Q: The target is a bacterial antibiotic biosynthesis monooxygenase: MYLVTGSFLFKQDDLERAKSIMQKIVEVGRTEAGIVRYTFYPDPVDPLRYFLFEEWETKETHDDHFNSDFMQATVPGLFECFAEPPEVNYYDATVVGTL

The starting nanobody, numbered sequentially, is: QVQLVESGGGLVQAGGSLRLSCAVSGRTRNIYAMGWFRQAPGKEREFVATIDWYWGKTLYADSVKGRFTISRDTAKNMVFLQMNSLKIEDTALYYCAVLRMSPGQNEEDLNSYAYWGQGTQVTVSS

A model of the two together, with the target as the first chain:
Amino acid sequence: MYLVTGSFLFKQDDLERAKSIMQKIVEVGRTEAGIVRYTFYPDPVDPLRYFLFEEWETKETHDDHFNSDFMQATVPGLFECFAEPPEVNYYDATVVGTL
Amino acid sequence: QVQLVESGGGLVQAGGSLRLSCAVSGRTRNIYAMGWFRQAPGKEREFVATIDWYWGKTLYADSVKGRFTISRDTAKNMVFLQMNSLKIEDTALYYCAVLRMSPGQNEEDLNSYAYWGQGTQVTVSS
């Protein structure tokens, strides 16, 4: 499975616009081929910090999403809302246990 | 698509200074970062400096740290490299490059950069 994690810090003045953009991204991403999970989570302590978790069947299904016309048009607007560079990591992963 | 034009290269004595410029045109909203790379004759192209397009965070090769400063003007779509205390070893063809928003990119890795300028020659003499 292909996993994506992100840690984002938003500017206070842009938080409501960022939430609207994140909602649109999730709504589109959850309909796409190869999607398993796509969610932004607010930090319970810092309301300006969000964590992104994505799970895709393959790297190619993720890359098709990220390179889509929708994402290429939408992601710059989200980047404008960040107070600092986003931290994004990509994993080729296997479930090794379940609780 | 993005087009890049470097300028400001030339001949300078060791210890001197030069300022390189890079004019950027086209789809600039999808730029993640801008970088300067250099290639001396018979050597591989190497990382010099990078700057994040939206946040202005900089990263430098150890060999130029404290001597070179990268900056940008997003309103004018320009990137600059101020080179001070130049050494003979800094002689190279200097390239401006664009790092687009893309999965798995690395700001120091020349293979991550999608668009390149033609280069501008910097020659440092003794």

A: Every structure and outcome here is a computational prediction, not a measurement.

Q: The first step is Arg27→Asn/Met101→Val/Gly104→Ile in the binder. What do those residues touch, and what happens?

A: In CDR1, Arg27 grazes the target's Gln72. In CDR3, Met101 rests on target Phe66, Pro76 and Phe79, while Gly104 brushes Tyr90. The variant comes out behind in the prediction, with no reliable binding pose. Valine may be too short to fill methionine's hydrophobic site.

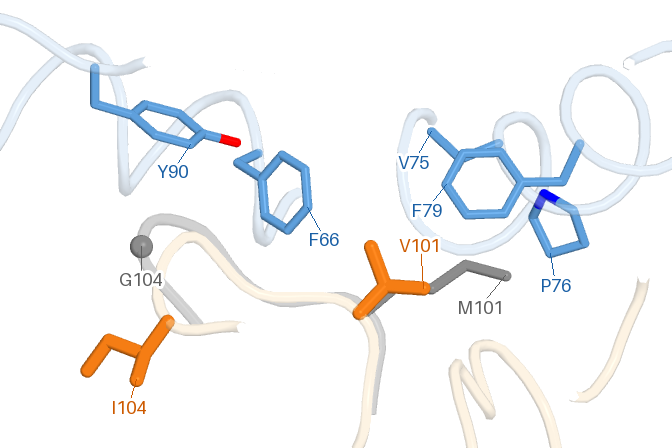
Met101→Val/Gly104→Ile near target Phe66, Phe79 and Tyr90, with old side chains gray, new ones orange and target residues blue. Here and below, any dashes link polar atoms that lie close in one sampled model; the discussion ignores those that don't recur across predictions.

Q: What about Arg29→Tyr/Trp55→Tyr, again on the starting design?

A: Arg29 lies against target Pro76 and forms a salt bridge with Glu80. Trp55, in CDR2, covers target Phe79, Phe82, Glu84, Pro85 and Pro86 and hydrogen-bonds to Phe82's backbone. Predicted affinity decreases sharply, and the placement becomes uncertain. Losing the salt bridge or putting a hydroxyl on a largely nonpolar patch could be responsible.

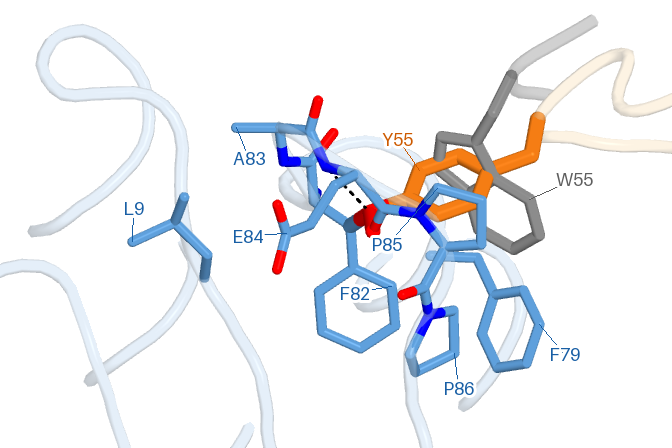
Trp55→Tyr beside target Phe79, Phe82, Pro85 and Pro86.

Q: And Arg29→Lys/Pro103→Asn?

A: Arg29 pairs with target Glu80, and Pro103 in CDR3 sits against target His62, Phe66 and Tyr90. This underperforms in silico, without a trustworthy pose. Lysine keeps the charge, so suspicion falls on exchanging a rigid, nonpolar proline for a polar residue among aromatic rings.

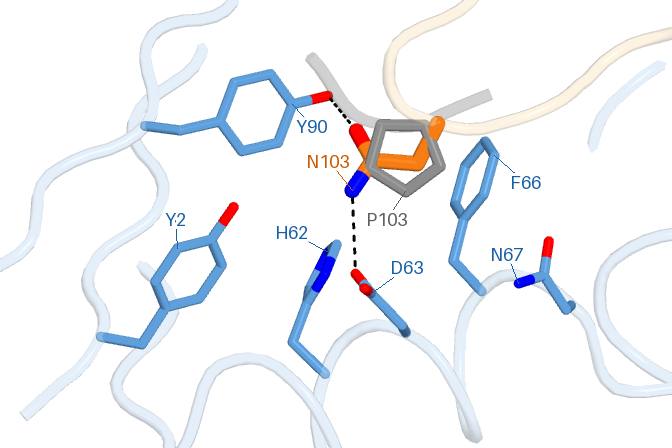
Pro103→Asn near target His62, Phe66 and Tyr90.

Q: How does Asp52→Gly/Ser102→Lys/Pro103→Leu fare?

A: Asp52 in CDR2 skims target Pro85, Ser102 skims Phe66, and Pro103 occupies its aromatic site. The variant falls far behind in the prediction and has no clear placement. Leucine is still nonpolar, so proline's shape may matter, though the added glycine or lysine could also disturb the loops.

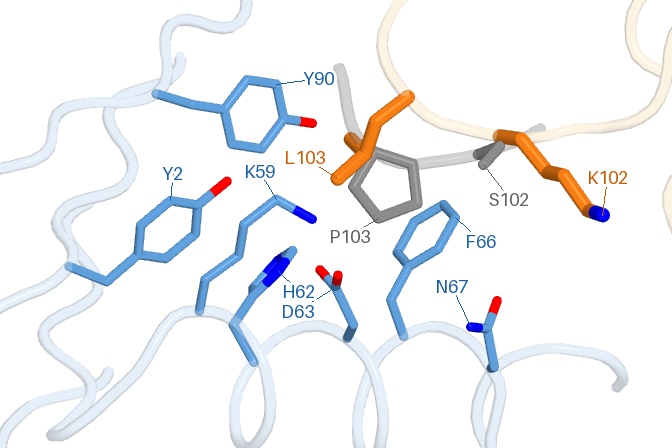
Ser102→Lys/Pro103→Leu near target His62, Phe66 and Tyr90.

Q: What comes of Trp55→Phe/Met101→Phe/Gln105→Ile?

A: Trp55 covers the target loop from Phe82 to Pro86, Met101 lies on target Phe66, Pro76 and Phe79, and Gln105 in CDR3 makes no lasting contact. Predicted affinity increases, making this the best design so far.

Phe55 still covers the loop but loses Phe79 and the hydrogen bond. Phe101 keeps methionine's partners, adds target Val75 and hydrogen-bonds through its backbone to Gln72, while Ile105 makes no steady contact. Binder Asn30 loses its bond to Gln72's backbone, and Pro103 leaves Tyr90. Fuller hydrophobic packing at 101 plausibly outweighs these losses, though no replacement is isolated.

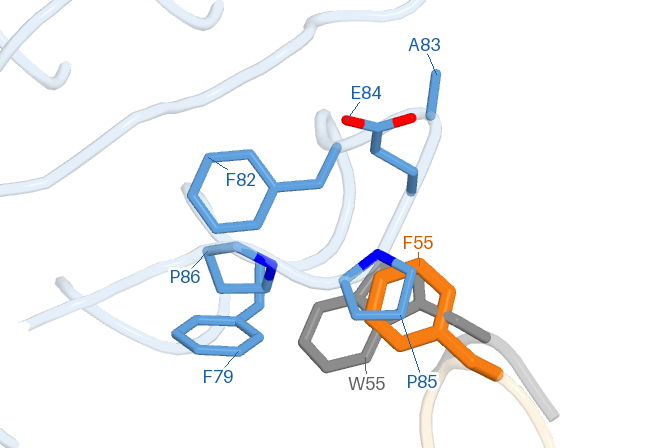
Trp55→Phe beside target Phe82, Glu84, Pro85 and Pro86.

Q: Building on that, what does Phe101→Ile/Pro103→Asn do?

A: Phe101 fills the site around target Val75 and Phe79, and Pro103 now meets target His62, Asp63 and Phe66. The pair is predicted to be severely damaging, leaving no dependable pose. Branched isoleucine may fit poorly, and asparagine again removes proline's rigidity.

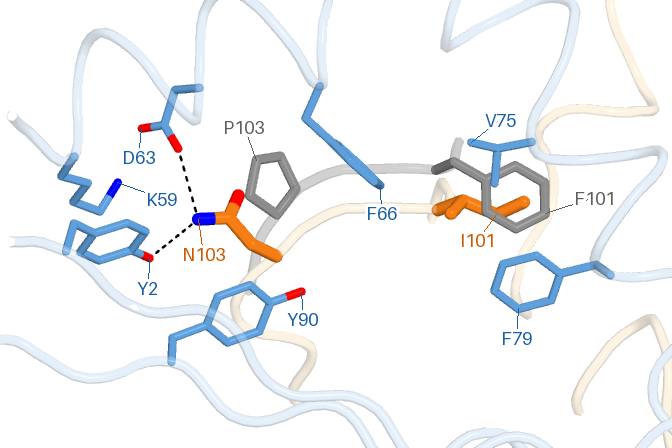
Phe101→Ile/Pro103→Asn near target Asp63, Phe66, Val75 and Phe79.

Q: What about Arg29→Glu/Arg100→Val?

A: Arg29 by now only grazes target Ala73 and Pro76, and Arg100 in CDR3 has no stable partner. The variant outperforms in silico and becomes the best design so far. Glu29 just brushes Pro76, Val100 gains no partner, and Pro103 loses target His62. These contacts do not explain the gain, but the original salt bridge appears dispensable.

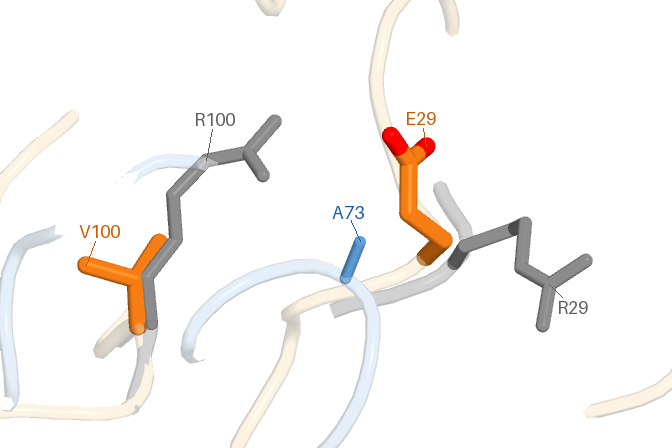
Arg29→Glu/Arg100→Val, with target Ala73.

Q: How does Asn30→Phe/Tyr54→Pro/Gly104→Ser compare?

A: Asn30 in CDR1 now hydrogen-bonds to target Gln72, Tyr54 in CDR2 leans on target Phe79 and Glu80, and Gly104 lightly meets Tyr90. Predicted affinity drops steeply, and no convincing pose emerges. Phenylalanine cannot make asparagine's side-chain hydrogen bonds, and proline removes an aromatic face and may distort CDR2.

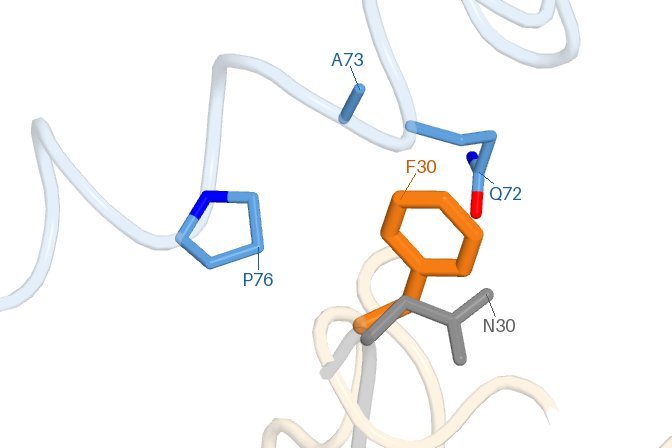
Asn30→Phe near target Gln72, Ala73 and Pro76.

Q: And Tyr32→Leu/Phe55→Ser/Phe101→Tyr?

A: Tyr32 in CDR1 and Phe101 both press on target Phe79, while Phe55 covers the target's Phe82 loop. This underperforms badly in silico, with the binder's position unresolved. Losing the rings at 32 and 55 probably costs packing, and Tyr101 may bury a hydroxyl.

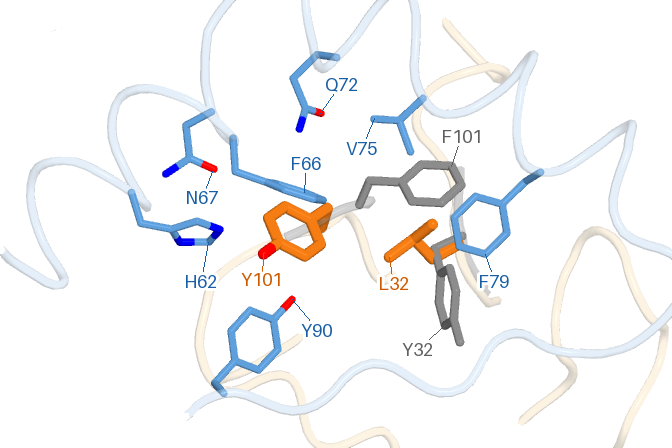
Tyr32→Leu/Phe101→Tyr overlaid on the earlier pose, near target Phe66, Val75 and Phe79.

Q: What happens with Phe55→Thr/Phe101→Pro/Gly104→Ser?

A: Phe55 and Phe101 hold the hydrophobic patches around target Phe82 and Phe79, and Gly104 skims Tyr90. The result is far behind in the prediction, lacking a credible pose. Both substitutes for phenylalanine are probably too small, and proline also lacks a backbone NH for hydrogen bonding.

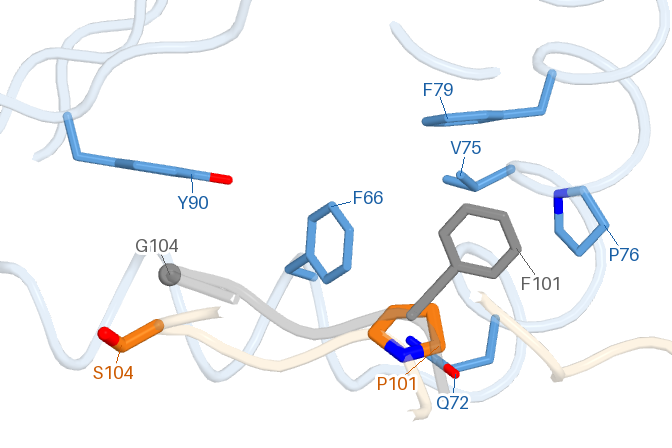
Phe101→Pro/Gly104→Ser overlaid on the earlier pose, near target Gln72, Phe79 and Tyr90.

Q: What about Tyr54→Phe/Gly104→Arg?

A: Tyr54 contacts target Phe79 and Glu80, while Gly104 hardly reaches Tyr90. The pair is predicted to be advantageous, giving a new best design so far.

Phe54 keeps tyrosine's partners and adds target Pro76. Arg104 forms a salt bridge with target Asp63, hydrogen-bonds to Tyr2 and lies along Lys59 and Tyr90, and Pro103 regains His62. Arginine's reach and charge seem to suit this polar edge despite the nearby positive Lys59, although Phe54 may share the credit.

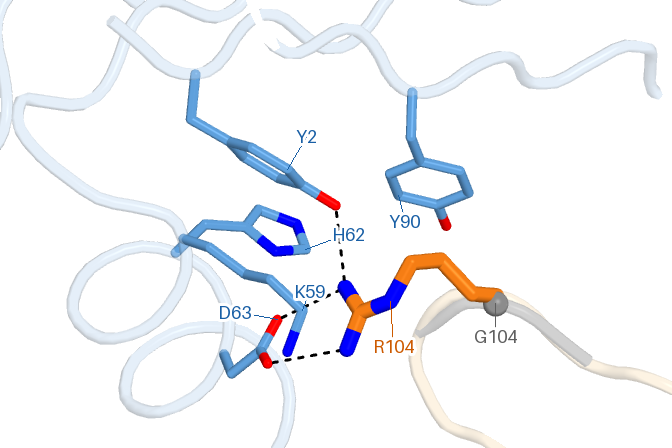
Gly104→Arg among target Tyr2, Lys59, Asp63 and Tyr90.

Q: From there, how does Phe54→Leu/Ser102→Glu/Pro103→Thr do?

A: Phe54 spans target Pro76, Phe79 and Glu80, Ser102 grazes Phe66 and Asn67, and Pro103 meets His62, Asp63 and Phe66. Predicted affinity decreases greatly, with no firm placement. A flat ring and a rigid proline are both lost, and glutamate may be repelled by target Asp63.

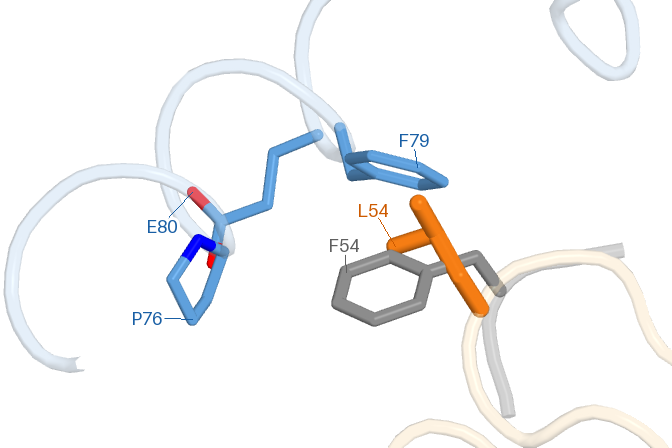
Phe54→Leu overlaid on the earlier pose, beside target Pro76, Phe79 and Glu80.

Q: And Tyr32→Phe/Phe55→Tyr?

A: Tyr32 rests on target Phe79, and Phe55 on the target's Phe82 loop. Although one hydroxyl is merely removed and another added, the modelled damage is severe and the pose is uncertain. Both variants carrying Tyr55 fare poorly, suggesting that its hydroxyl fits badly, but Tyr32's may also matter.

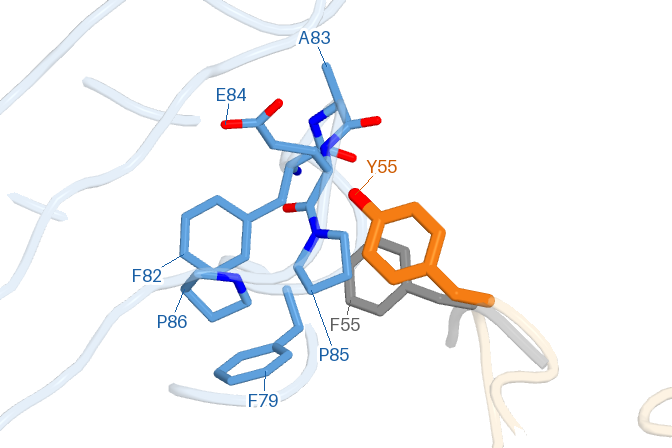
Phe55→Tyr overlaid on the earlier pose, beside target Phe82, Pro85 and Pro86.

Q: What does Phe54→Leu/Ser102→Asp give?

A: Phe54 lies across the target helix at Phe79, and Ser102 skirts target Phe66 and Asn67. The variant trails far behind in silico, without a reliable pose. Pro103 is intact this time, which points to the lost ring, the added negative charge or both.

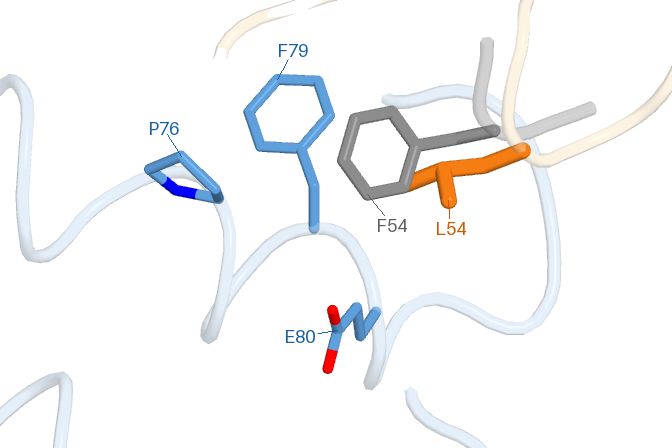
Phe54→Leu near target Pro76, Phe79 and Glu80.

Q: How about Phe101→Asn/Ser102→Thr/Pro103→Asp?

A: Phe101 contacts target Gln72, Val75, Pro76 and Phe79, Ser102 is peripheral, and Pro103 adjoins target Asp63 and Phe66. This is predicted to be highly damaging, and no clear pose remains. Asparagine is likely too small and polar for its site, and aspartate would face Asp63's like charge.

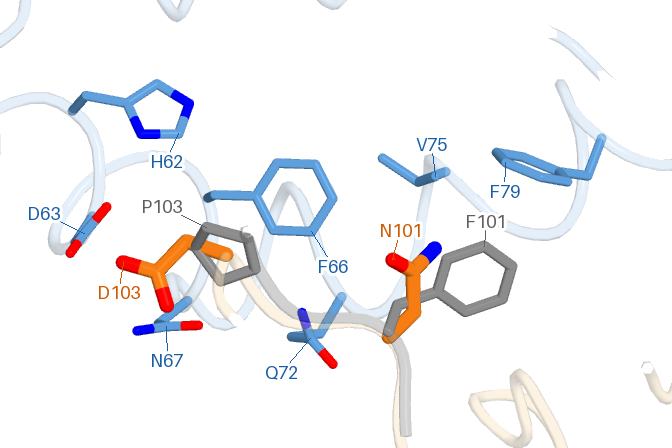
Phe101→Asn/Pro103→Asp overlaid on the earlier pose, near target Asp63, Phe66 and Phe79.

Q: What is the effect of Phe54→Trp/Arg104→Met?

A: Phe54 sits on target Pro76, Phe79 and Glu80, while Arg104 engages Tyr2, Lys59, Asp63 and Tyr90. The variant comes out behind in the prediction. Trp54 keeps the same partners, but Met104 retains only Tyr90. Pro103 loses His62 while gaining target Asn67 and a backbone hydrogen bond to Tyr90. Losing arginine's salt bridge and hydrogen bond is the likeliest cost.

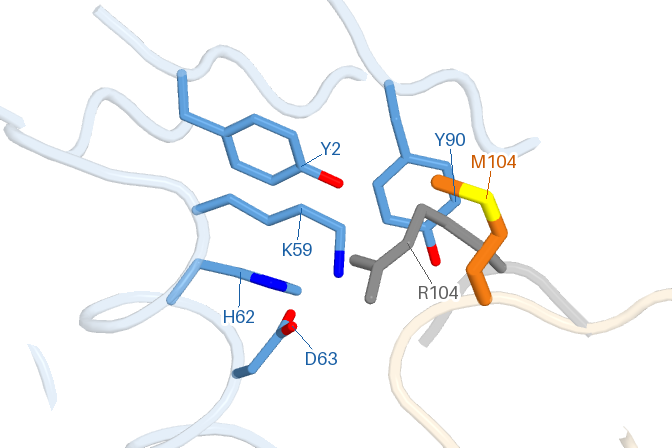
Arg104→Met among target Tyr2, Lys59, Asp63 and Tyr90.

Q: And Glu29→Ile/Phe54→Leu?

A: Glu29 only brushes target Pro76, whereas Phe54 packs against Pro76, Phe79 and Glu80. Predicted affinity falls sharply, and the placement is unreliable. With Glu29 so peripheral and every Leu54 variant faring badly, position 54 probably needs an aromatic ring.

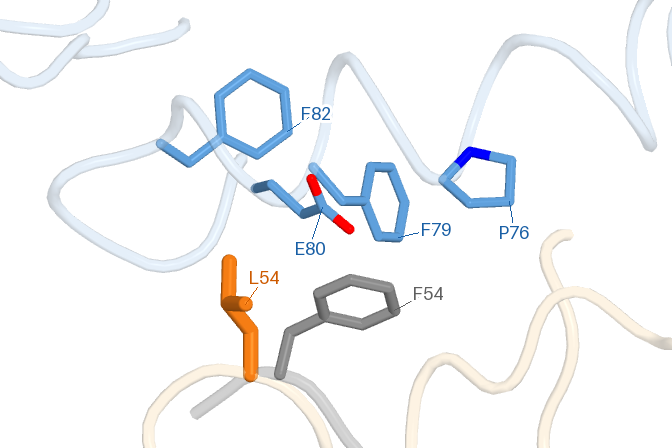
Phe54→Leu near target Pro76, Phe79, Glu80 and Phe82.

Q: Which design is best overall?

A: The one carrying Arg29→Glu/Tyr54→Phe/Trp55→Phe/Arg100→Val/Met101→Phe/Gly104→Arg/Gln105→Ile comes out far ahead of the start in the prediction, with a confidently modelled interface: QVQLVESGGGLVQAGGSLRLSCAVSGRTENIYAMGWFRQAPGKEREFVATIDWFFGKTLYADSVKGRFTISRDTAKNMVFLQMNSLKIEDTALYYCAVLVFSPRINEEDLNSYAYWGQGTQVTVSS

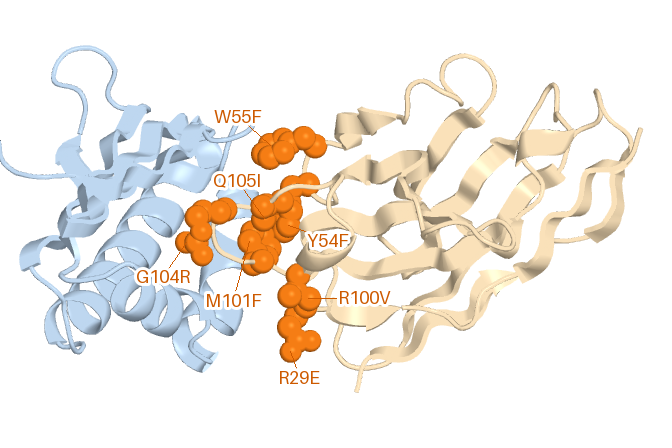
The whole final complex, with the target pale blue, the binder pale orange and side chains that differ from the start as orange spheres.

Q: What does this target want from a binder?

A: The predictions favor aromatic packing around target Phe79, supplied by binder Tyr32, Phe54 and Phe101, with Phe55 covering the target loop from Phe82 to Pro86. Binder Asn30 and the backbone of Phe101 hydrogen-bond to target Gln72. At the other end, rigid Pro103 fits against target His62, Asp63 and Phe66, and long, positive Arg104 reaches Asp63 and Tyr2.

They disfavor leucine or proline at 54, hydroxyl-bearing residues at 55, small, branched or polar residues at 101, charges at 102, and giving up Pro103 or Arg104. Because every step combines replacements, each of these preferences remains an inference.